# Antibody swaps against a bacterial helix-turn-helix protein

A lysine on a loop is the landmark of this site on a bacterial helix-turn-helix protein, and both chains of the starting antibody Fv reach it. All structures and binding effects described here are computed predictions, not laboratory measurements.

Target: MSQTGLGVALKTLRERRTLSLREIGQLSSVDHAYVHRLESGEKANPSPDLIEKLLRVLKPIERDAALVMWLVDHAEADSRLVEFVLNEPSITIDIFSAAAGVRHRGNARPDPATLIARIKRAFEDEDEDEDEDEDEDEDEDD

Starting design: VH: QITLKESGPTLVKPTQTLTLTCTFSGFSLSTSYVRVSWIRQPPGKALEWLALIRRDDKKENNPSLKSRLTVTKDTSKNQVVLTMTNMDPVDTATYYCARTGYSYAFDYWGQGTLVTVSS VL: DIQMTQSPSSLSTSVGDRVTITCRASQGISDDLAWYQQKPGKAPKLLIYEASRLQSGVASRFSGSGSGTDFTFTISSLQPEDVATYFCQQGYDPPTTFGQGTKLEIK

The two are predicted to dock like this:
């Protein structure tokens, strides 16, 4: 099974706290084998109650908690983008979710830093310019 | 912009019940992953954490005060309410509401409200 | 409850000086340590979280280090606006608890 965005996020946050799978399982009262399967991508769609138990132990800042909860509902998110954003706390959840929604063909996905820079520019242009004729696109695509 | 503001009485008598309301803007308890806590500071003394309300409506409270504290939320009004029973002069303090994610690092605070407990 | 002990209780120094404040926890708290600044009559302001991570919008002259039980807060070059009380807080085990504070003044 390929690793999911949620799996990358959970593993990254657990390792930042220097917790083993057994330790997070004991502290959260979640089966550590199930945590392993979430991290590997073997399991998906955990219940909200289970994620809450993990987050109380992981103690992420608000941005990272929002990222985890968003990823529960968005199985298609690129795990490389997730890993990049987790290491850049200044990137808001709004910028992340916009970047994650960009559609790509085949292997033409830009690197995460380039994608994020494009999204940030699009947000800045909309805030500074009240363009009456601006297209009402759903996403900021490359 | 994120703001929080405490409101309620500034003077209560011993044995009375204190009710304080935290009204906030710039975030929502239903659409963000934050929690709001109550924290107090007696004049010239250290801050003391009182309680918070979780997303699932369960509360966490300081065990030294647990029987006296009730915390509730009204997500539609962007409010968190603290109730503290049997007030005593030693409870005189500035009361703050503050927010955090799943950590206990409080990134935004209200201005505080001084509550004086005296006859 | 986990007790947080700060040192020194007060400090008077000059603009441009390096300021160091220490915080000791009564048991290991990993890196679940925050530092706050509080000016008279104002709410606390978060400066450092997770022992060493700078809060967004906070000047880079502020820093923190340590893990376990011994933590250090540093102002690399004291500025006039840094006159305040500084205190630590553990977020490891409820109830979260705060140090008594260090009052910083300029000579």
């Amino acid at each position: 099974m390929s690793q999911t965005g949620l799996g990358v996020a959970l593993k990254t946050l657990r390792e930042r706290r220097t917790l083993s799978l057994r330790e997070i399982g004991q502290l959260s009262s979640v089966d550590h084998a199930y945590v392993h399967r979430l991290e590997s991508g073997e399991k998906a769609n955990p219940s909200p109650d289970l994620i809450e138990k993990l987050l109380r132990v992981l103690k992420p800042i608000e941005r990272d908690a929002a990222l985890v909860m968003w990823l529960v509902d968005h199985a298609e998110a690129d795990s490389r983008l997730v890993e990049f954003v987790l290491n850049e706390p200044s990137i808001t959840i709004d910028i992340f979710s916009a970047a994650a929604g960009v559609r790509h063909r085949g292997n033409a996905r830009p690197d995460p830093a380039t994608l994020i820079a494009r999204i940030k520019r699009a947000f800045e242009d909309e805030d500074e310019d009240e363009d009456e004729d601006e297209d009402e696109d759903e996403d900021e695509d490359d | 912009q994120i703001t929080l503001k405490e409101s309620g009485p500034t003077l209560v008598k011993p044995t009375q019940t204190l009710t304080l309301t935290c009204t906030f803007s710039g975030f929502s308890l239903s659409t963000s992953y934050v929690r709001v806590s109550w924290i107090r500071q007696p004049p010239g003394k250290a801050l003391e954490w009182l309680a918070l309300i979780r997303r699932d409506d369960k509360k966490e409270n300081n065990p030294s005060l647990k029987s006296r504290l009730t915390v509730t939320k009204d997500t539609s009004k962007n409010q968190v309410v603290l109730t503290m029973t049997n007030m005593d002069p030693v409870d005189t303090a500035t009361y703050y509401c503050a927010r955090t994610g799943y950590s206990y690092a409080f990134d935004y605070w209200g201005q505080g409200t001084l509550v004086t407990v005296s006859s | 409850d986990i007790q947080m002990t700060q040192s020194p209780s007060s400090l008077s120094t000059s603009v441009g000086d390096r300021v160091t404040i220490t915080c000791r926890a009564s048991q290991g708290i990993s890196d679940d340590l925050a530092w706050y600044q509080q000016k008279p009559g104002k709410a606390p302001k978060l400066l450092i979280y997770e022992a060493s991570r700078l809060q967004s919008g906070v000047a880079s002259r502020f820093s923190g280090s340590g893990s376990g039980t011994d933590f250090t807060f540093t102002i690399s070059s004291l500025q006039p606006e840094d006159v305040a009380t500084y205190f630590c807080q553990q977020g490891y085990d409820p109830p979260t608890t705060f140090g008594q504070g260090t009052k910083l003044e300029i000579k």

HC and LC mark residues of the antibody's heavy and light chains, and residues without either label belong to the target. Numbering runs sequentially along each chain and follows no standard antibody scheme.

At the start, that lysine, K59, forms a salt bridge with LC D32 and hydrogen bonds to the backbone of LC G91 and LC Y92. HC Y102 lies across the same loop and the helix before it, while HC Y33 rests on the helix after it. Each trial alters the template, meaning the best design so far, and is judged against it.

## Trial 1: HC D56->E

HC D56, in CDR-H2, only grazes the target's R56. Does lengthening it to glutamate improve the modelled complementarity?

Result: No, predicted binding worsens greatly, and the swap is dropped. No reliable pose emerges. The charge is unchanged and the old contact is marginal, so the contacts do not explain the loss.

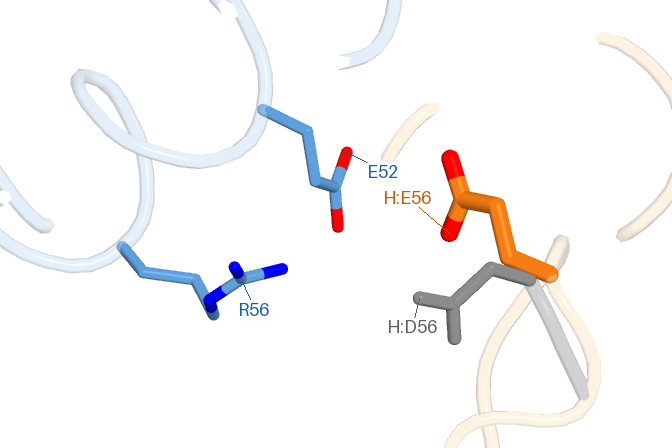
HC D56->E overlaid on the template's pose, with the old side chain gray, the new one orange and target E52 and R56 blue. Only one of the repeated predictions is pictured each time, with dashes for its possible hydrogen bonds; the text counts only contacts that most of the models share.

## Trial 2: HC D56->S / LC D32->W / LC G91->W

Serine replaces HC D56 beside R56. Tryptophans replace LC D32 in CDR-L1, which forms salt bridges with R17 and K59, and LC G91 in CDR-L3, whose backbone bonds to K59. Does this weaken or strengthen the predicted grip?

Result: It weakens the predicted grip severely, and the template stands. The antibody cannot be placed with confidence. Lost salt bridges and crowding around K59 are plausible causes, but no single swap can be blamed.

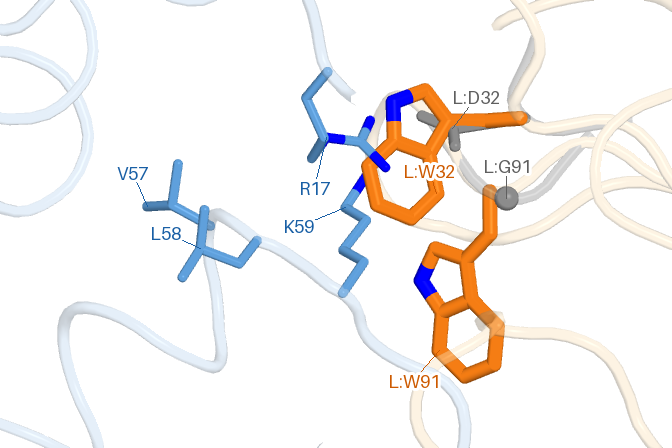
LC D32->W / LC G91->W overlaid on the template's pose, near target R17, V57, L58 and K59.

## Trial 3: HC S32->K

HC S32, in CDR-H1, has no lasting contact with the target. Is binding expected to survive a lysine here intact?

Result: No, computed binding weakens sharply, so serine stays. There is no trustworthy pose to inspect. The position may have little room for a long side chain, though its contacts give no clear reason.

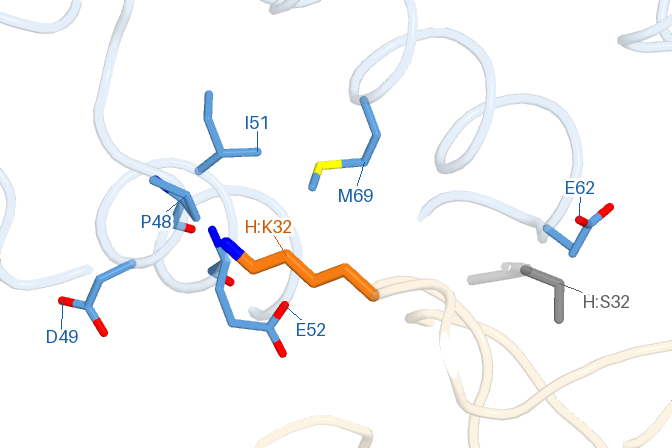
HC S32->K overlaid on the template's pose, among target residues including P48, E52, E62 and M69.

## Trial 4: LC Y92->K

LC Y92, in CDR-L3, hydrogen bonds to K59 through its backbone. Does lysine improve the modelled fit?

Result: Yes, predicted binding improves, and this design becomes the template. LC K92 keeps the backbone bond, which needs no particular side chain. Elsewhere, LC E50 gains packing and a salt bridge with R17, and HC S32 gains a hydrogen bond to E52. The benefit therefore seems indirect.

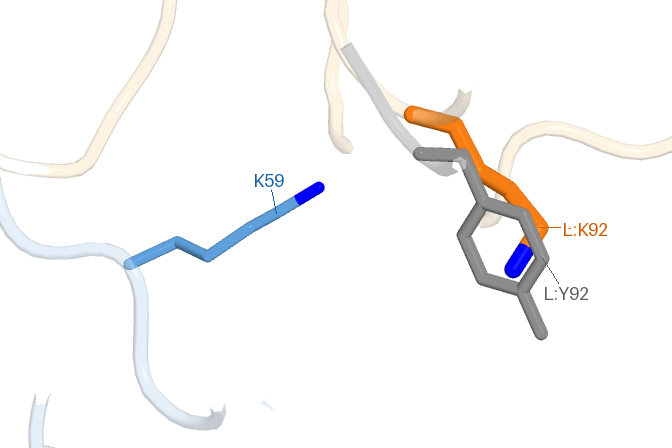
LC Y92->K beside target K59.

## Trial 5: HC R35->D

HC R35, in CDR-H1, makes no consistent contact with the target. Does reversing its charge weaken or strengthen the computed grip?

Result: It strengthens the computed grip greatly, and the swap is carried forward. HC D35 forms a salt bridge with R56, and the pose shifts. HC V34 now packs against E62 and HC R54 against R56, while HC D56 comes near the like-charged E52. HC S32 loses its bond to E52, and HC Y33 and HC R99 leave E62. The likely gain comes from offering the target's arginine an acid in place of another positive charge.

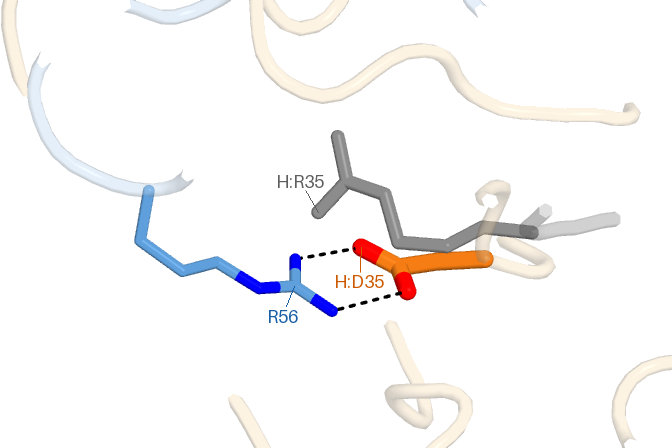
HC R35->D beside target R56.

## Trial 6: LC G91->D

LC G91 holds K59 by a backbone hydrogen bond. Does modelled binding survive an aspartate here intact?

Result: No, it is predicted to be far weaker, and the template is kept. No dependable pose is found. An acid near a lysine looks attractive, but this carboxylate may be shielded from water without reaching a positive partner.

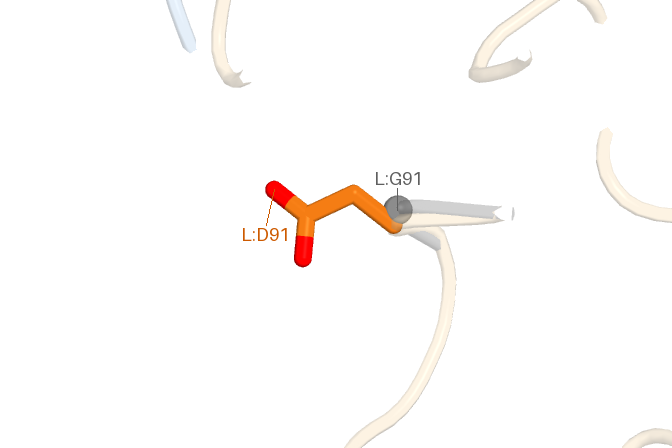
LC G91->D overlaid on the template's pose, with no target residue close enough to be drawn.

## Trial 7: HC Y33->K

HC Y33, in CDR-H1, lies against A65, A66 and M69. Does lysine improve the predicted complementarity with this helix?

Result: No, modelled binding is much worse, so tyrosine stays. The variant's pose is uncertain. Alanine and methionine make a nonpolar patch, which probably suits a broad ring better than a flexible, charged side chain.

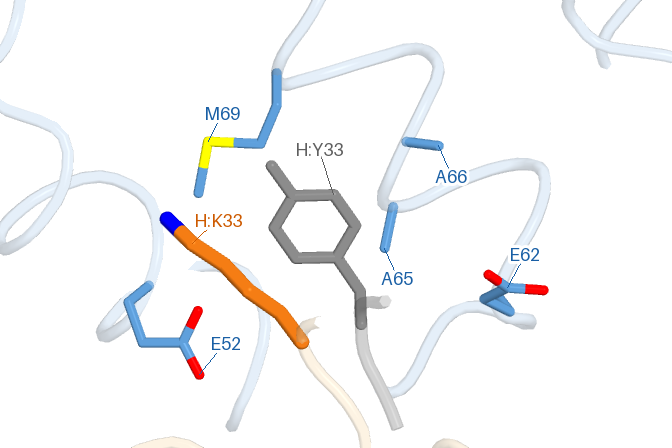
HC Y33->K overlaid on the template's pose, near target E52, E62, A65, A66 and M69.

## Trial 8: HC R55->I

In the template, HC R55 of CDR-H2 forms a salt bridge with E52. Is isoleucine expected to loosen or tighten the grip?

Result: It loosens the predicted grip by a wide margin and is discarded. HC I55 merely brushes R56, although HC Y102 gains contact with A65. Losing the salt bridge is the likely cost, perhaps more so because the acidic HC D56 also sits near E52.

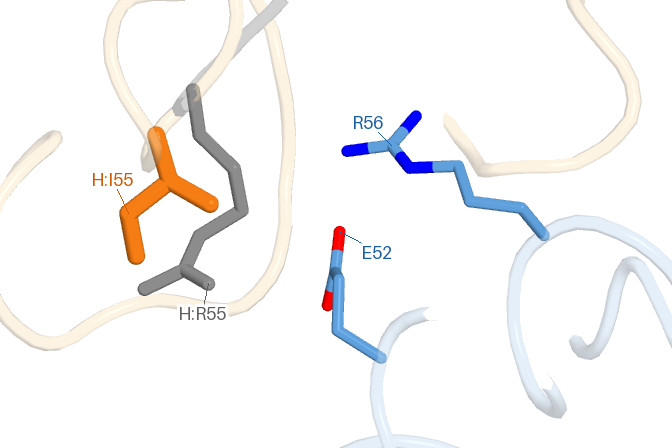
HC R55->I with target E52 and R56.

## Trial 9: HC S103->Q

HC S103, in CDR-H3, rests against K59. Does predicted binding survive the change to glutamine intact?

Result: Yes, it is computed to be about the same, and the template does not change. HC Q103 still touches K59 and adds a hydrogen bond to its backbone, while HC Y102 reaches A65. However, LC D31 and LC E50 lose their salt bridges with R17, so gains and losses may cancel.

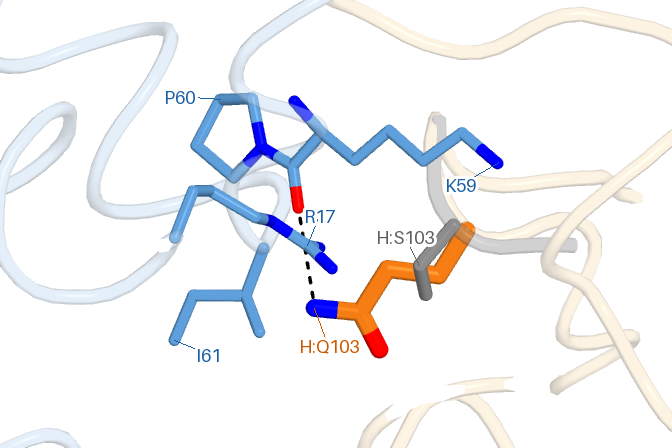
HC S103->Q with target R17, K59, P60 and I61.

## Trial 10: HC S32->F / LC Y49->N / LC R53->M

HC S32 now skims E62, the framework residue LC Y49 packs against I61, and LC R53 in CDR-L2 sits near the like-charged R16. Do phenylalanine, asparagine and methionine, respectively, improve the modelled complementarity?

Result: No, predicted binding worsens, and none is kept. In a shifted pose, HC F32 meets P48, E52 and M69, and LC M53 covers I61, while LC N49 has no stable contact. HC R55 gains a salt bridge with D49, HC Y33 trades M69 for E62, and HC D107 approaches the like-charged E62. HC V34 leaves E62, and HC Y102 loses its hydrogen bond to E52. Disturbing established contacts may outweigh the new packing, but the swaps' effects cannot be separated.

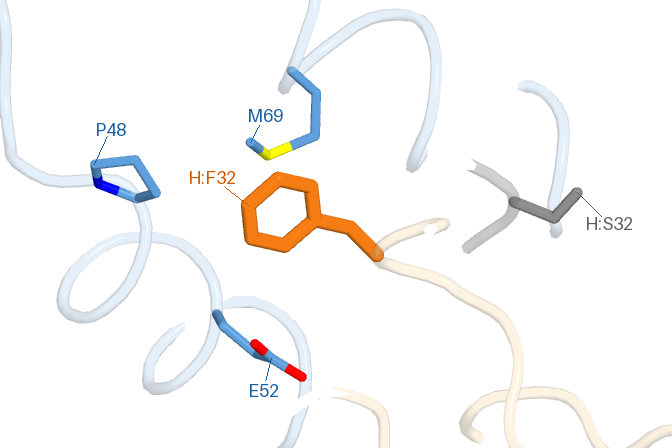
HC S32->F near target P48, E52 and M69, with the template laid onto the new pose.

## Trial 11: LC D32->S

LC D32 pairs its charge with R17 and K59. Does serine weaken or strengthen the modelled grip?

Result: Neither, the predicted grip is essentially unchanged, and the template stands. LC S32 makes only glancing contact with those residues. Its predecessor's salt bridges appear dispensable, possibly because LC D31 and LC E50 still engage R17 and backbone bonds still hold K59.

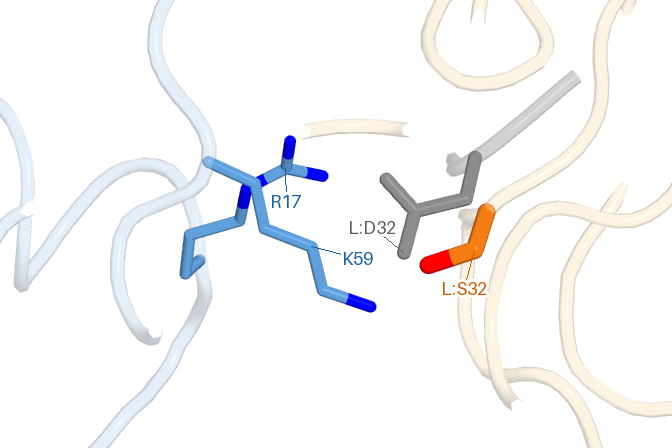
LC D32->S with target R17 and K59.

## Trial 12: HC Y102->Q

HC Y102, in CDR-H3, hydrogen bonds to E52 and packs along E52, L55, R56, K59 and P60. Is binding expected to come through a swap to glutamine intact?

Result: No, computed binding falls steeply, so tyrosine is retained. No convincing pose remains. Glutamine can form hydrogen bonds, but it presumably cannot fill the junction of helix and loop as the ring does.

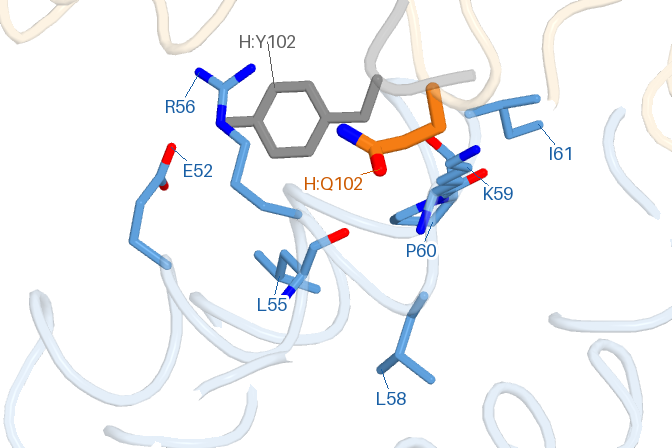
HC Y102->Q overlaid on the template's pose, among target residues including E52, L55, R56, K59 and P60.

## Trial 13: HC S103->N / LC D32->N / LC G91->Q

These positions surround K59: HC S103 leans on it, LC D32 forms salt bridges with it and R17, and the LC G91 backbone bonds to it. Do amide side chains improve the modelled fit?

Result: Yes, predicted binding improves, and all three swaps enter the template. HC N103 keeps the packing against K59, LC Q91 keeps the backbone bond, and HC Y104 joins them on the lysine. LC N32 gives up the salt bridges for a hydrogen bond to R17. Neutral polar groups may enclose K59 more snugly, though no swap can be credited alone. Since glutamine is accommodated here, charge or shape seems likelier than size to explain the outcome of LC G91->D.

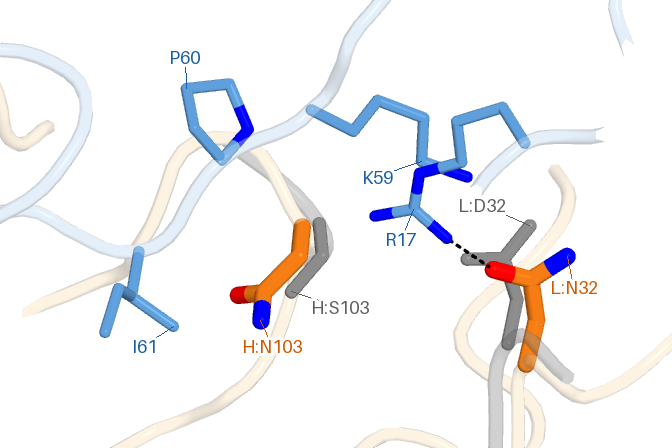
HC S103->N / LC D32->N with target R17, K59, P60 and I61.

## Trial 14: HC Y104->Q / LC E50->Y / LC R53->E

HC Y104, in CDR-H3, lies against K59. In CDR-L2, LC E50 forms a salt bridge with R17, and LC R53 is near R16. Do glutamine, tyrosine and glutamate, respectively, weaken or strengthen the predicted grip?

Result: They weaken the predicted grip drastically, and the template stands. The pose cannot be established. Removing a ring from K59 and an acid from R17 may outweigh any relief of repulsion at R16, but none of these swaps is tested alone.

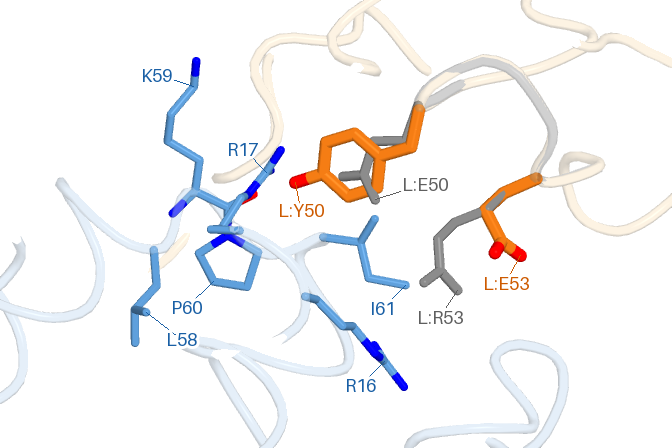
LC E50->Y / LC R53->E overlaid on the template's pose, near target residues including R16, R17, K59 and I61.

## The best design and what the target wants

The design from trial 13 is the best overall, carrying HC R35->D / HC S103->N / LC D32->N / LC G91->Q / LC Y92->K. It is predicted to bind far better than the start, and its interface is modelled with confidence.

Final design: VH: QITLKESGPTLVKPTQTLTLTCTFSGFSLSTSYVDVSWIRQPPGKALEWLALIRRDDKKENNPSLKSRLTVTKDTSKNQVVLTMTNMDPVDTATYYCARTGYNYAFDYWGQGTLVTVSS VL: DIQMTQSPSSLSTSVGDRVTITCRASQGISDNLAWYQQKPGKAPKLLIYEASRLQSGVASRFSGSGSGTDFTFTISSLQPEDVATYFCQQQKDPPTTFGQGTKLEIK

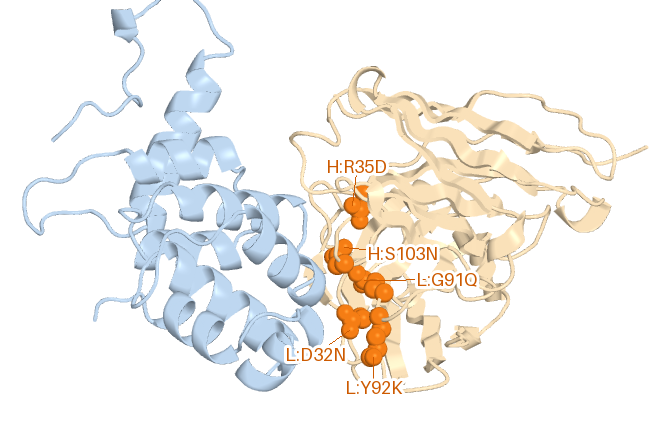
The final complex, with the target pale blue, the antibody pale orange and side chains that differ from the start as orange spheres.

The predictions favor aromatic rings at HC Y102, against the stretch from E52 to P60, and at HC Y33, over A65, A66 and M69. They also favor matched charges: HC D35 for R56, arginine kept at HC position 55 and, less directly, LC D31 and LC E50 for R17. The case for HC R55 rests on trial 8, as its bridge to E52 is not among the final contacts. Around K59, they favor backbone hydrogen bonds from LC Q91 and LC K92, packing from HC N103 and HC Y104, and the neutral amides taken as a set.

They argue against replacing HC Y33 or HC Y102 with a flexible polar residue, and against aspartate at LC position 91, lysine at HC position 32 and glutamate at HC position 56. Bulky groups around K59 also look risky, although that evidence comes only from combined swaps.